An exposed tryptophan on a helix was the landmark of this site on the DprA winged helix domain-containing protein from Nitrospirota. Beside it, leucines, a valine and a tyrosine formed a hydrophobic patch, bordered by aspartates and a strand edge.

Target sequence: MNIRQDERDDASMSNRRLLELLRERGPQTLDHLCAISELGWSQVLLAVDRLSRTREVVLHLIGPCEYHVSLTGADR

Starting nanobody: QVQLVESGGGVVQPGRSLRLSCAASGFSFGIVQMGWYRQAPGKQRELVASIMMSSGKLNYADSVKGRFTISRDNSKNTMYLQMNSLKPEDTAVYYCATFYVESHILRLYWGQGTQVTVSS

The predicted pose of the binder on its target:
Amino acid sequence: MNIRQDERDDASMSNRRLLELLRERGPQTLDHLCAISELGWSQVLLAVDRLSRTREVVLHLIGPCEYHVSLTGADR
Amino acid sequence: QVQLVESGGGVVQPGRSLRLSCAASGFSFGIVQMGWYRQAPGKQRELVASIMMSSGKLNYADSVKGRFTISRDNSKNTMYLQMNSLKPEDTAVYYCATFYVESHILRLYWGQGTQVTVSS
């Protein structure tokens, strides 16, 4: 495993930050998550990948080529 | 099933160019992002370049800005990485990767990788 220790800590922090944003602001597009978070593109997408696989967030198609990310159970 | 197939790697002299291709197949849904990553011996895999499909926004690693260009053929599910002014430090295995949504889940898929070696 070539992952640095601080990168593992960043993954946990990235997950928490995205969940907090979604609780505070409701559903967001992937583009907006990158714009309003302090995370880079890679961290946002990796966090959404992790969180959607654990069913903490879900993605819904909302228009041509646009997806919303929302908290599971509060999704719409 | 999603499949990503890279091609175009090889051995070249410094200052030369290579073009990598990534053919993607097996998608039933829209791709969210496609990109290229690389891993040099003894180093971590790092992002090289990516395209966000919704906006067309491009991202590049600082080390390749001005030298590499990522692009996509809209008529095919094929992504390219044009690598100009290659340096020995660009030597790595290059991986195609994609994020796409399947059943409300964002998934990351990797290709098998293609070797790029820049040496005199």
């Amino acid at each position: 495993m070539n992952i640095r220790q601080d990168e593992r800590d960043d993954a946990s922090m990235s997950n928490r930050r995205l969940l907090e944003l979604l609780r505070e602001r409701g559903p967001q597009t992937l583009d907006h998550l990158c714009a309003i978070s302090e995370l880079g593109w890679s961290q946002v997408l990796l966090a959404v990948d992790r969180l959607s696989r654990t069913r903490e967030v879900v993605l819904h198609l909302i228009g041509p080529c646009e997806y919303h990310v929302s908290l599971t159970g509060a999704d719409r | 099933q999603v499949q990503l197939v890279e091609s175009g790697g090889g051995v070249v002299q410094p200052g030369r160019s290579l073009r990598l291709s990534c053919a993607a197949s097996g998608f039933s849904f829209g791709i969210v992002q496609m990109g290229w990553y690389r891993q040099a011996p003894g180093k971590q895999r790092e992002l090289v370049a990516s395209i966000m499909m919704s906006s067309g926004k491009l991202n590049y690693a600082d080390s390749v800005k001005g030298r590499f260009t990522i692009s996509r053929d809209n008529s095919k599910n094929t992504m390219y990485l044009q690598m100009n002014s290659l340096k020995p430090e660009d030597t790595a295995v290059y991986y195609c990767a994609t994020f796409y949504v399947e059943s409300h889940i964002l998934r990351l898929y990797w290709g098998q990788g293609t070797q790029v070696t820049v040496s005199s």

Residues are numbered sequentially along each chain, not by an antibody scheme, and all substitutions were in the binder. Every structure and change in binding described here was predicted rather than measured. Each candidate was built on, and compared with, the best design so far, called the template.

## Candidate 1

M52H and F99L replaced CDR2's Met52, which lay against target Leu30 and Trp41, and CDR3's Phe99, which covered target Leu45 and Leu46. Predicted affinity fell sharply, and no reliable binding mode emerged. A polar ring and a smaller side chain may both have fitted the hydrophobic patch poorly.

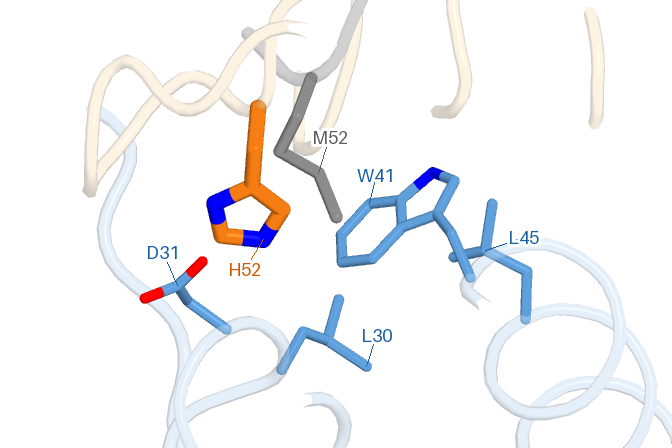
M52H, with the old side chain gray, the new one orange, and target Leu30, Asp31, Trp41 and Leu45 blue. Only one of the repeated predictions is pictured each time, with dashes for its possible hydrogen bonds; the description keeps to bonds found in a majority of the models.

## Candidate 2

L106N and L108W changed CDR3. Leu106 sat among target Leu45, Val48, Asp49 and Leu59, while Leu108 grazed target Leu46 and Asp49. Modelled recognition was far poorer than the template's, and the binder could not be placed with confidence. Burying an amide was a likely cost, although tryptophan's bulk may have contributed.

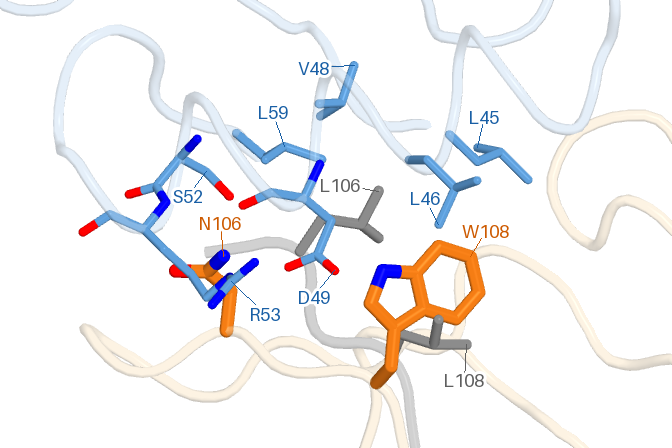
L106N and L108W, laid onto the template's pose, near target Leu45, Leu46, Asp49 and Leu59.

## Candidate 3

N59Q lengthened a CDR2 residue touching target Trp41, and L106F enlarged the leucine between target Leu45 and Leu59. The computed effect on binding was unfavorable. Gln59 kept its contact and Phe106 also reached target Leu30, but binder Ser54 lost its hydrogen bond to target Asp31. The ring may have fitted at the expense of contacts elsewhere.

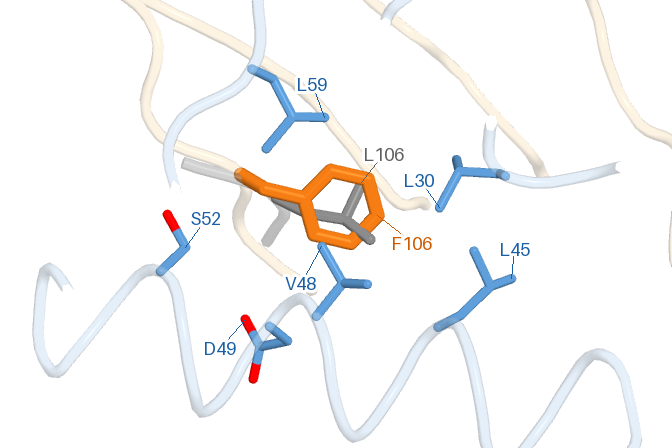
L106F among target Leu30, Leu45, Val48 and Leu59.

## Candidate 4

I105L and L106H altered Ile105, which rested on target Ser52 and Arg53, and its neighbor in the hydrophobic patch. With this pair, the binder was expected to underperform the template badly. No dependable complex was found, plausibly because histidine, like asparagine, brought polar atoms into a largely nonpolar hollow.

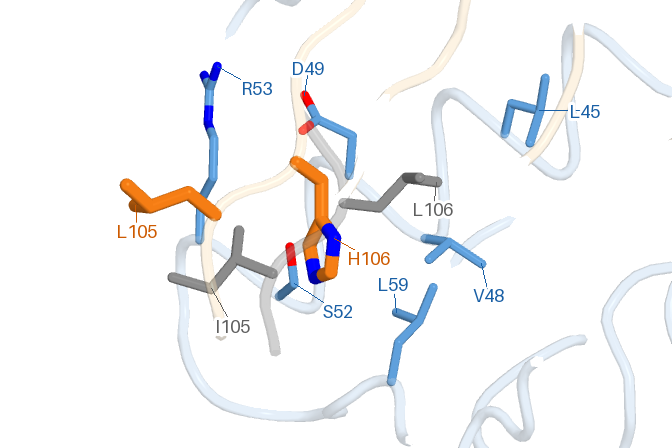
L106H and I105L near target Val48, Ser52, Arg53 and Leu59.

## Candidate 5

V32M changed a CDR1 contact with target Leu30 and Tyr67, and F99Y added a hydroxyl to the ring over target Leu45 and Leu46. Predicted affinity decreased. Met32 kept the same partners, whereas Tyr99 exchanged target Leu46 for Asp49. The hydroxyl perhaps drew the ring off its hydrophobic seat, though crowding by methionine was also possible.

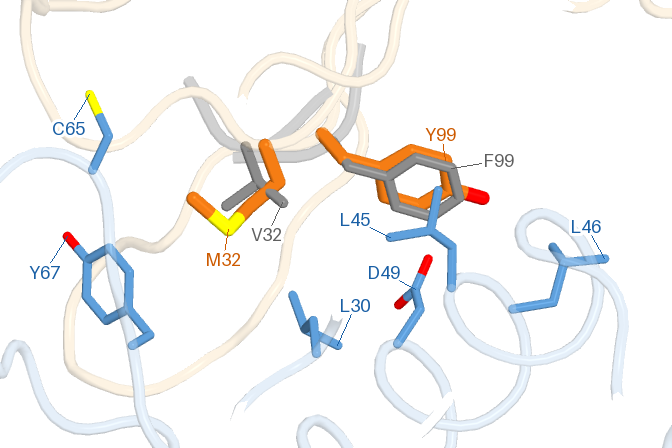
V32M and F99Y with target Leu30, Leu45, Leu46, Asp49 and Tyr67.

## Candidate 6

S54H replaced the CDR2 serine bonded to target Asp31, and I105T the isoleucine against target Ser52 and Arg53. Modelled recognition improved, and this became the template. His54 hydrogen-bonded to target Asp31 and Glu66 and leaned on Cys65, while Thr105 retained only target Ser52. Either the added polar contact or a less greasy rim could have helped.

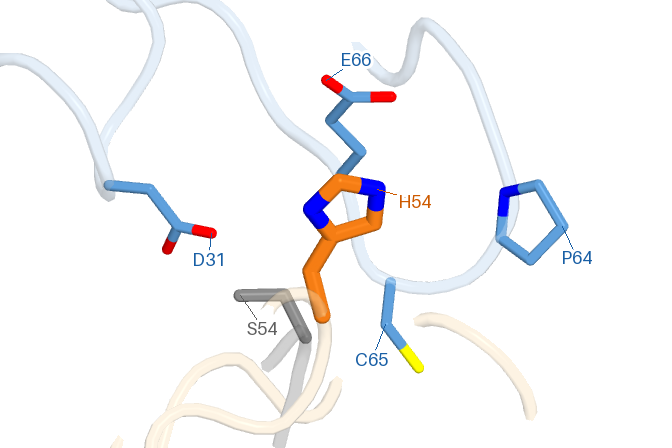
S54H beside target Asp31, Cys65 and Glu66.

## Candidate 7

F99M removed the ring over target Leu45 and Leu46, and V101Y enlarged a CDR3 valine against target Leu59 and Tyr67. The computed effect was strongly unfavorable, leaving no trustworthy pose. Methionine may have lacked the necessary flat surface, or tyrosine may have overfilled the valine's space.

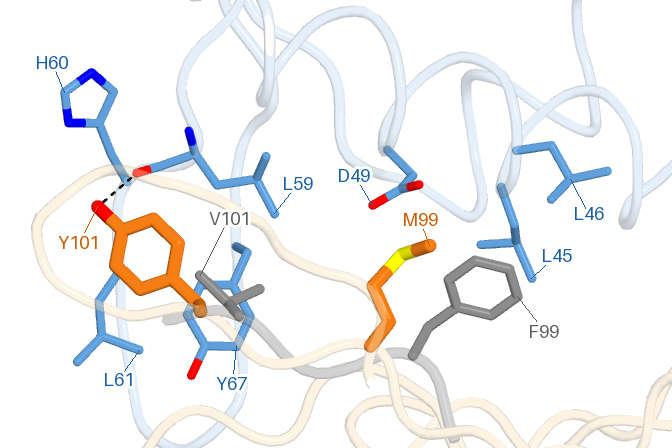
V101Y and F99M near target Leu45, Leu46, Leu59 and Tyr67.

## Candidate 8

Q33G removed a CDR1 side chain touching target Leu45, and L108V shortened a residue whose backbone by then bonded to target Asp49. With both, the binder was predicted to outbind the template, and they were carried forward. Gly33 only brushed target Trp41, Val108 met target Leu46, and the binder's framework residues Tyr37 and Leu47 gained contact with target Ser42. Less bulk probably let the framework settle closer.

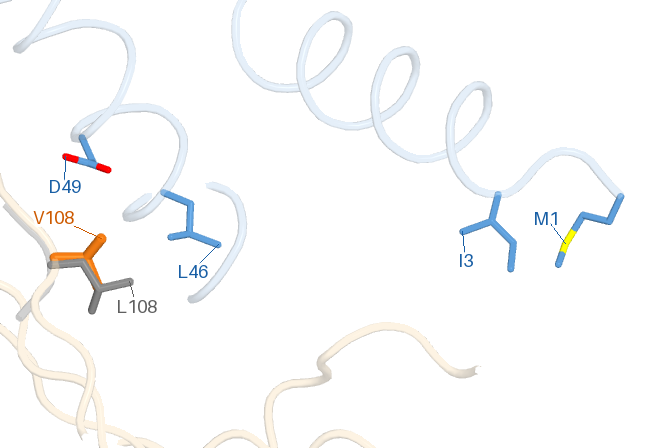
L108V beside target Leu46 and Asp49.

## Candidate 9

I31V and G33S changed CDR1 residues that skimmed target Cys65 and Trp41, respectively. Predicted affinity dropped steeply. Val31 still skimmed its partner and Ser33 grazed target Leu45, but binder Leu47, Ser50 and Phe99 all lost their packing against target Trp41. Even a small side chain at 33 may have disturbed that cluster, although its effect was not isolated.

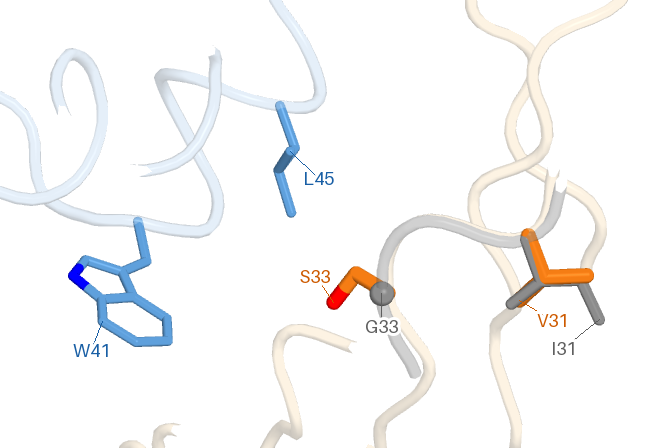
I31V and G33S with target Trp41 and Leu45.

## Candidate 10

H54S reverted the histidine contacting target Asp31, Pro64, Cys65 and Glu66, while Y100R replaced a CDR3 tyrosine with no stable target contact. Modelled recognition was better, making this the template. Ser54 bonded to target Asp31 and touched Cys65, and Val108 gained a backbone bond to target Asp49. Arg100 found no lasting partner, so the contacts did not clearly explain the gain.

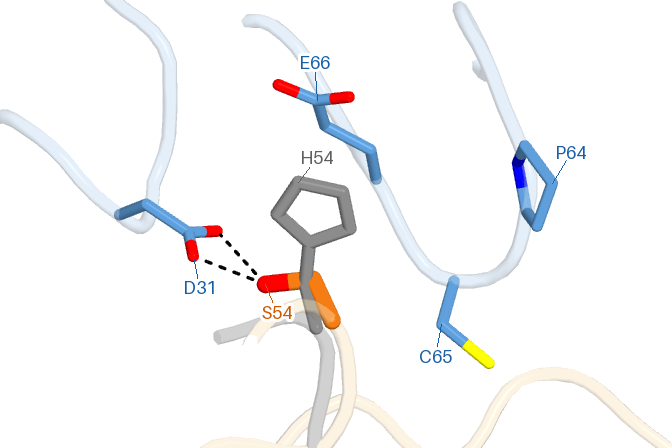
H54S near target Asp31, Pro64, Cys65 and Glu66.

## Candidate 11

S50I and S54M replaced CDR2 serines, the first against target Trp41 and the second at target Asp31 and Cys65. The pair was computed to be unfavorable. Ile50 added target Ser42 and Leu45, but binder Leu47 and Phe99 left the tryptophan. Met54 lay on target Cys65 and Glu66 without bonding to Asp31. Crowding or that missing bond could have been responsible.

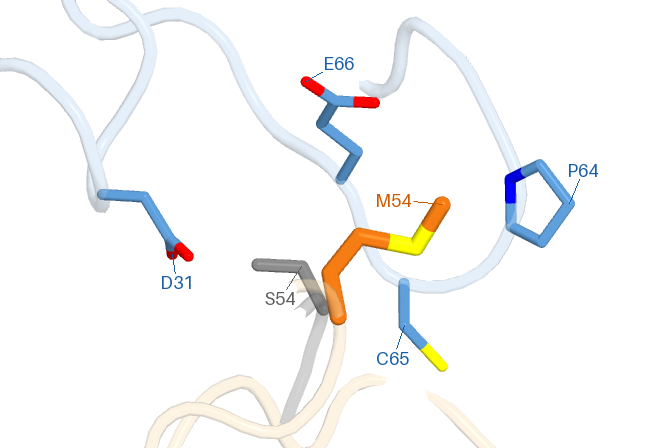
S54M beside target Asp31, Cys65 and Glu66.

## Candidate 12

S55G changed a CDR2 serine lightly touching target Asp31, and F99V shrank the residue spanning target Trp41, Leu45 and Leu46. This binder was expected to fall far short of the template, and its placement was uncertain. Valine was probably too short to bridge that surface, though glycine might also have loosened CDR2.

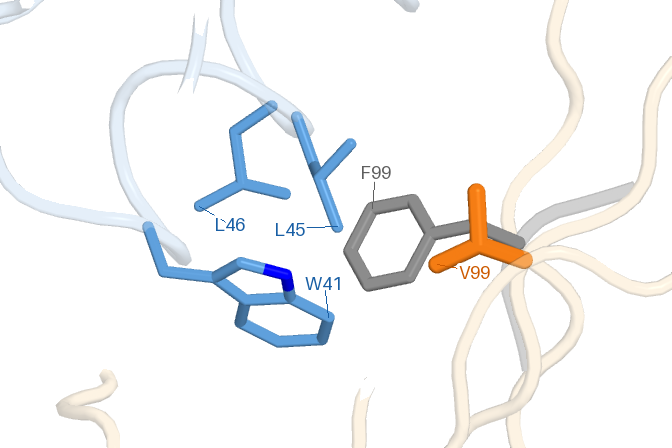
F99V with target Trp41, Leu45 and Leu46.

## Candidate 13

H104M replaced the CDR3 histidine hydrogen-bonded to the backbone of target Leu59, and R107K an arginine beside the like-charged target Arg53. Predicted affinity was about the same, and the template stayed. Met104 preserved the backbone pairing and touched target Val58 and His60, while Lys107 grazed target Asp49. The new packing may have offset contacts lost by binder Leu106 and Val108.

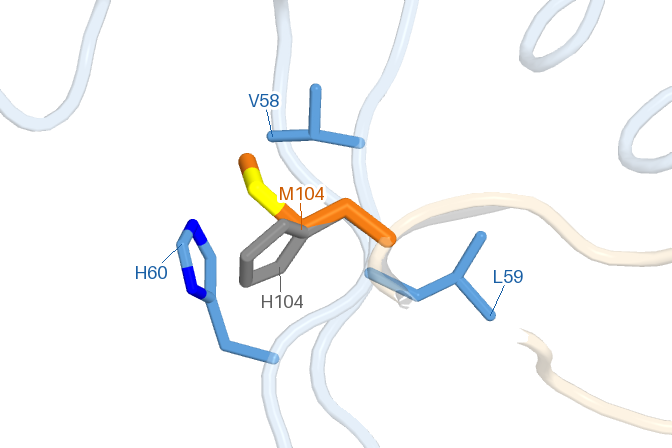
H104M along target Val58, Leu59 and His60.

## Candidate 14

I31V trimmed the residue skimming target Cys65, and F99I replaced the ring across target Trp41, Leu45 and Leu46. Modelled recognition was much poorer. Val31 still barely reached its partner, Ile99 held only target Leu45, and neighboring packing thinned. Losing the ring was the likelier cause, but I31V, shared with candidate 9, could not be cleared.

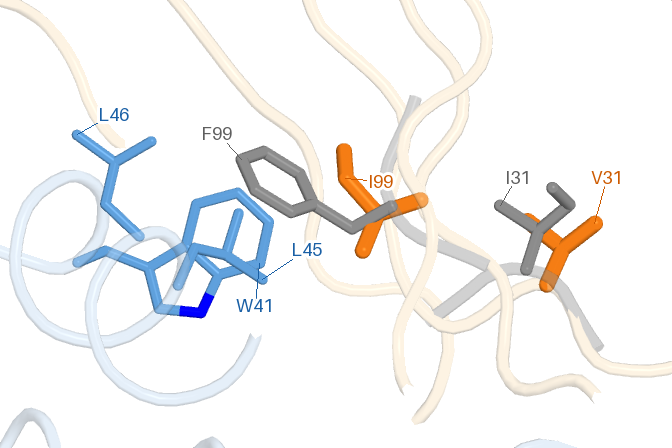
F99I and I31V with target Trp41, Leu45 and Leu46.

## Candidate 15

M52K put a charge where methionine met target Leu30, Asp31 and Trp41, and H104L replaced the histidine bonded to target Leu59. The computed effect was unfavorable. Lys52 formed a salt bridge with target Asp31 but left Leu30. Leu104 kept the backbone pairing and touched target Val58, without histidine's side-chain bond. The salt bridge apparently did not repay these losses.

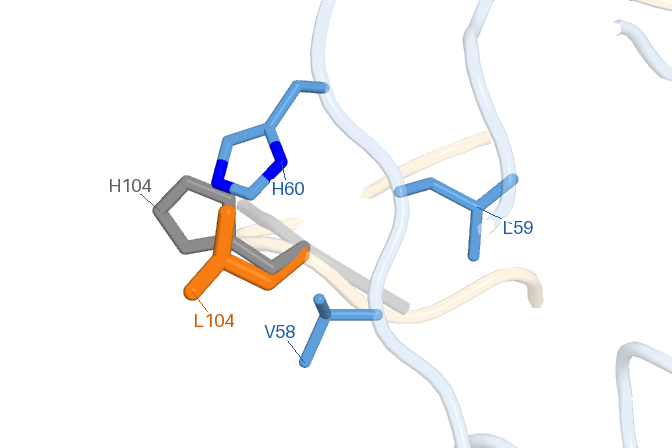
H104L along target Val58, Leu59 and His60.

## Candidate 16

N59E altered an asparagine by then barely reaching target Trp41, and L106W the leucine among target Leu45, Val48, Asp49 and Leu59. With these, the binder was predicted to underperform the template. Glu59 hydrogen-bonded to target Trp41 and Ser42, and Trp106 reached target Leu30 and Val69. However, the pose shifted and Val32 lost target Leu30 and Tyr67, suggesting that the larger ring acted as a wedge.

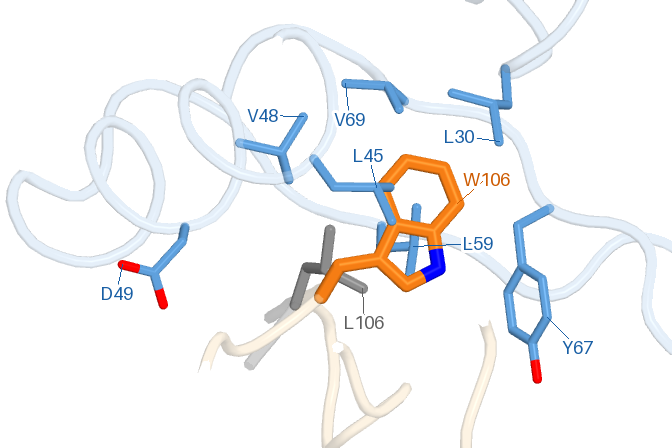
L106W among target Leu30, Leu45, Leu59, Tyr67 and Val69.

## Candidate 17

S54L removed the hydroxyl bonded to target Asp31, and V101M lengthened the valine against target Leu59 and Tyr67. Predicted affinity decreased greatly, with no convincing pose. A nonpolar group beside the aspartate and excess bulk at 101 were both plausible causes.

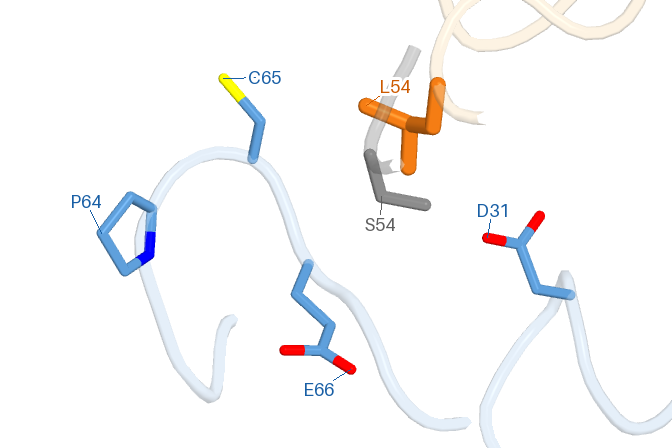
S54L near target Asp31, Cys65 and Glu66.

## The resulting design

Candidate 10 was the best overall and was predicted to bind far better than the start, with a confidently modelled interface. It carried Q33G, Y100R, I105T and L108V, with position 54 back at serine.

Final sequence: QVQLVESGGGVVQPGRSLRLSCAASGFSFGIVGMGWYRQAPGKQRELVASIMMSSGKLNYADSVKGRFTISRDNSKNTMYLQMNSLKPEDTAVYYCATFRVESHTLRVYWGQGTQVTVSS

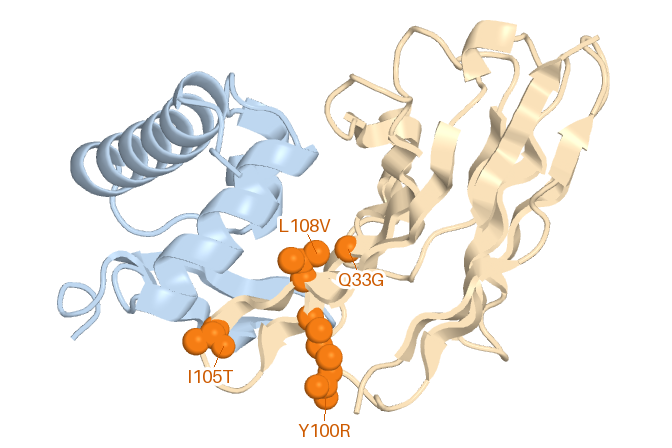
The final complex, with the target pale blue, the binder pale orange and side chains differing from the start as orange spheres.

## What the predictions favored

Substitutions came in pairs, so preferences at single positions remained inferences. The predictions favored a closely fitted hydrophobic core: Phe99 across target Trp41, Leu45 and Leu46, Leu106 between the target's helix and strand, and Met52 against target Leu30 and Trp41. Compact valines at binder positions 32 and 101 flanked target Tyr67. Every candidate that changed 99, 106, 52 or 101 was predicted to bind worse.

Around that core, small residues suited binder positions 33, 50 and 108, apparently letting framework Tyr37 and Leu47 reach the target helix. Position 54 did best with a hydrogen-bond donor for target Asp31, either serine or histidine, and threonine served at 105. Position 104 paired with target Leu59 through its backbone with each side chain tried.

The changes to avoid were polar groups in the core, loss of the plain phenyl ring at 99, greasy residues at 54, and extra bulk at 101 or 106. Larger side chains often gained local contacts while the interface lost others elsewhere.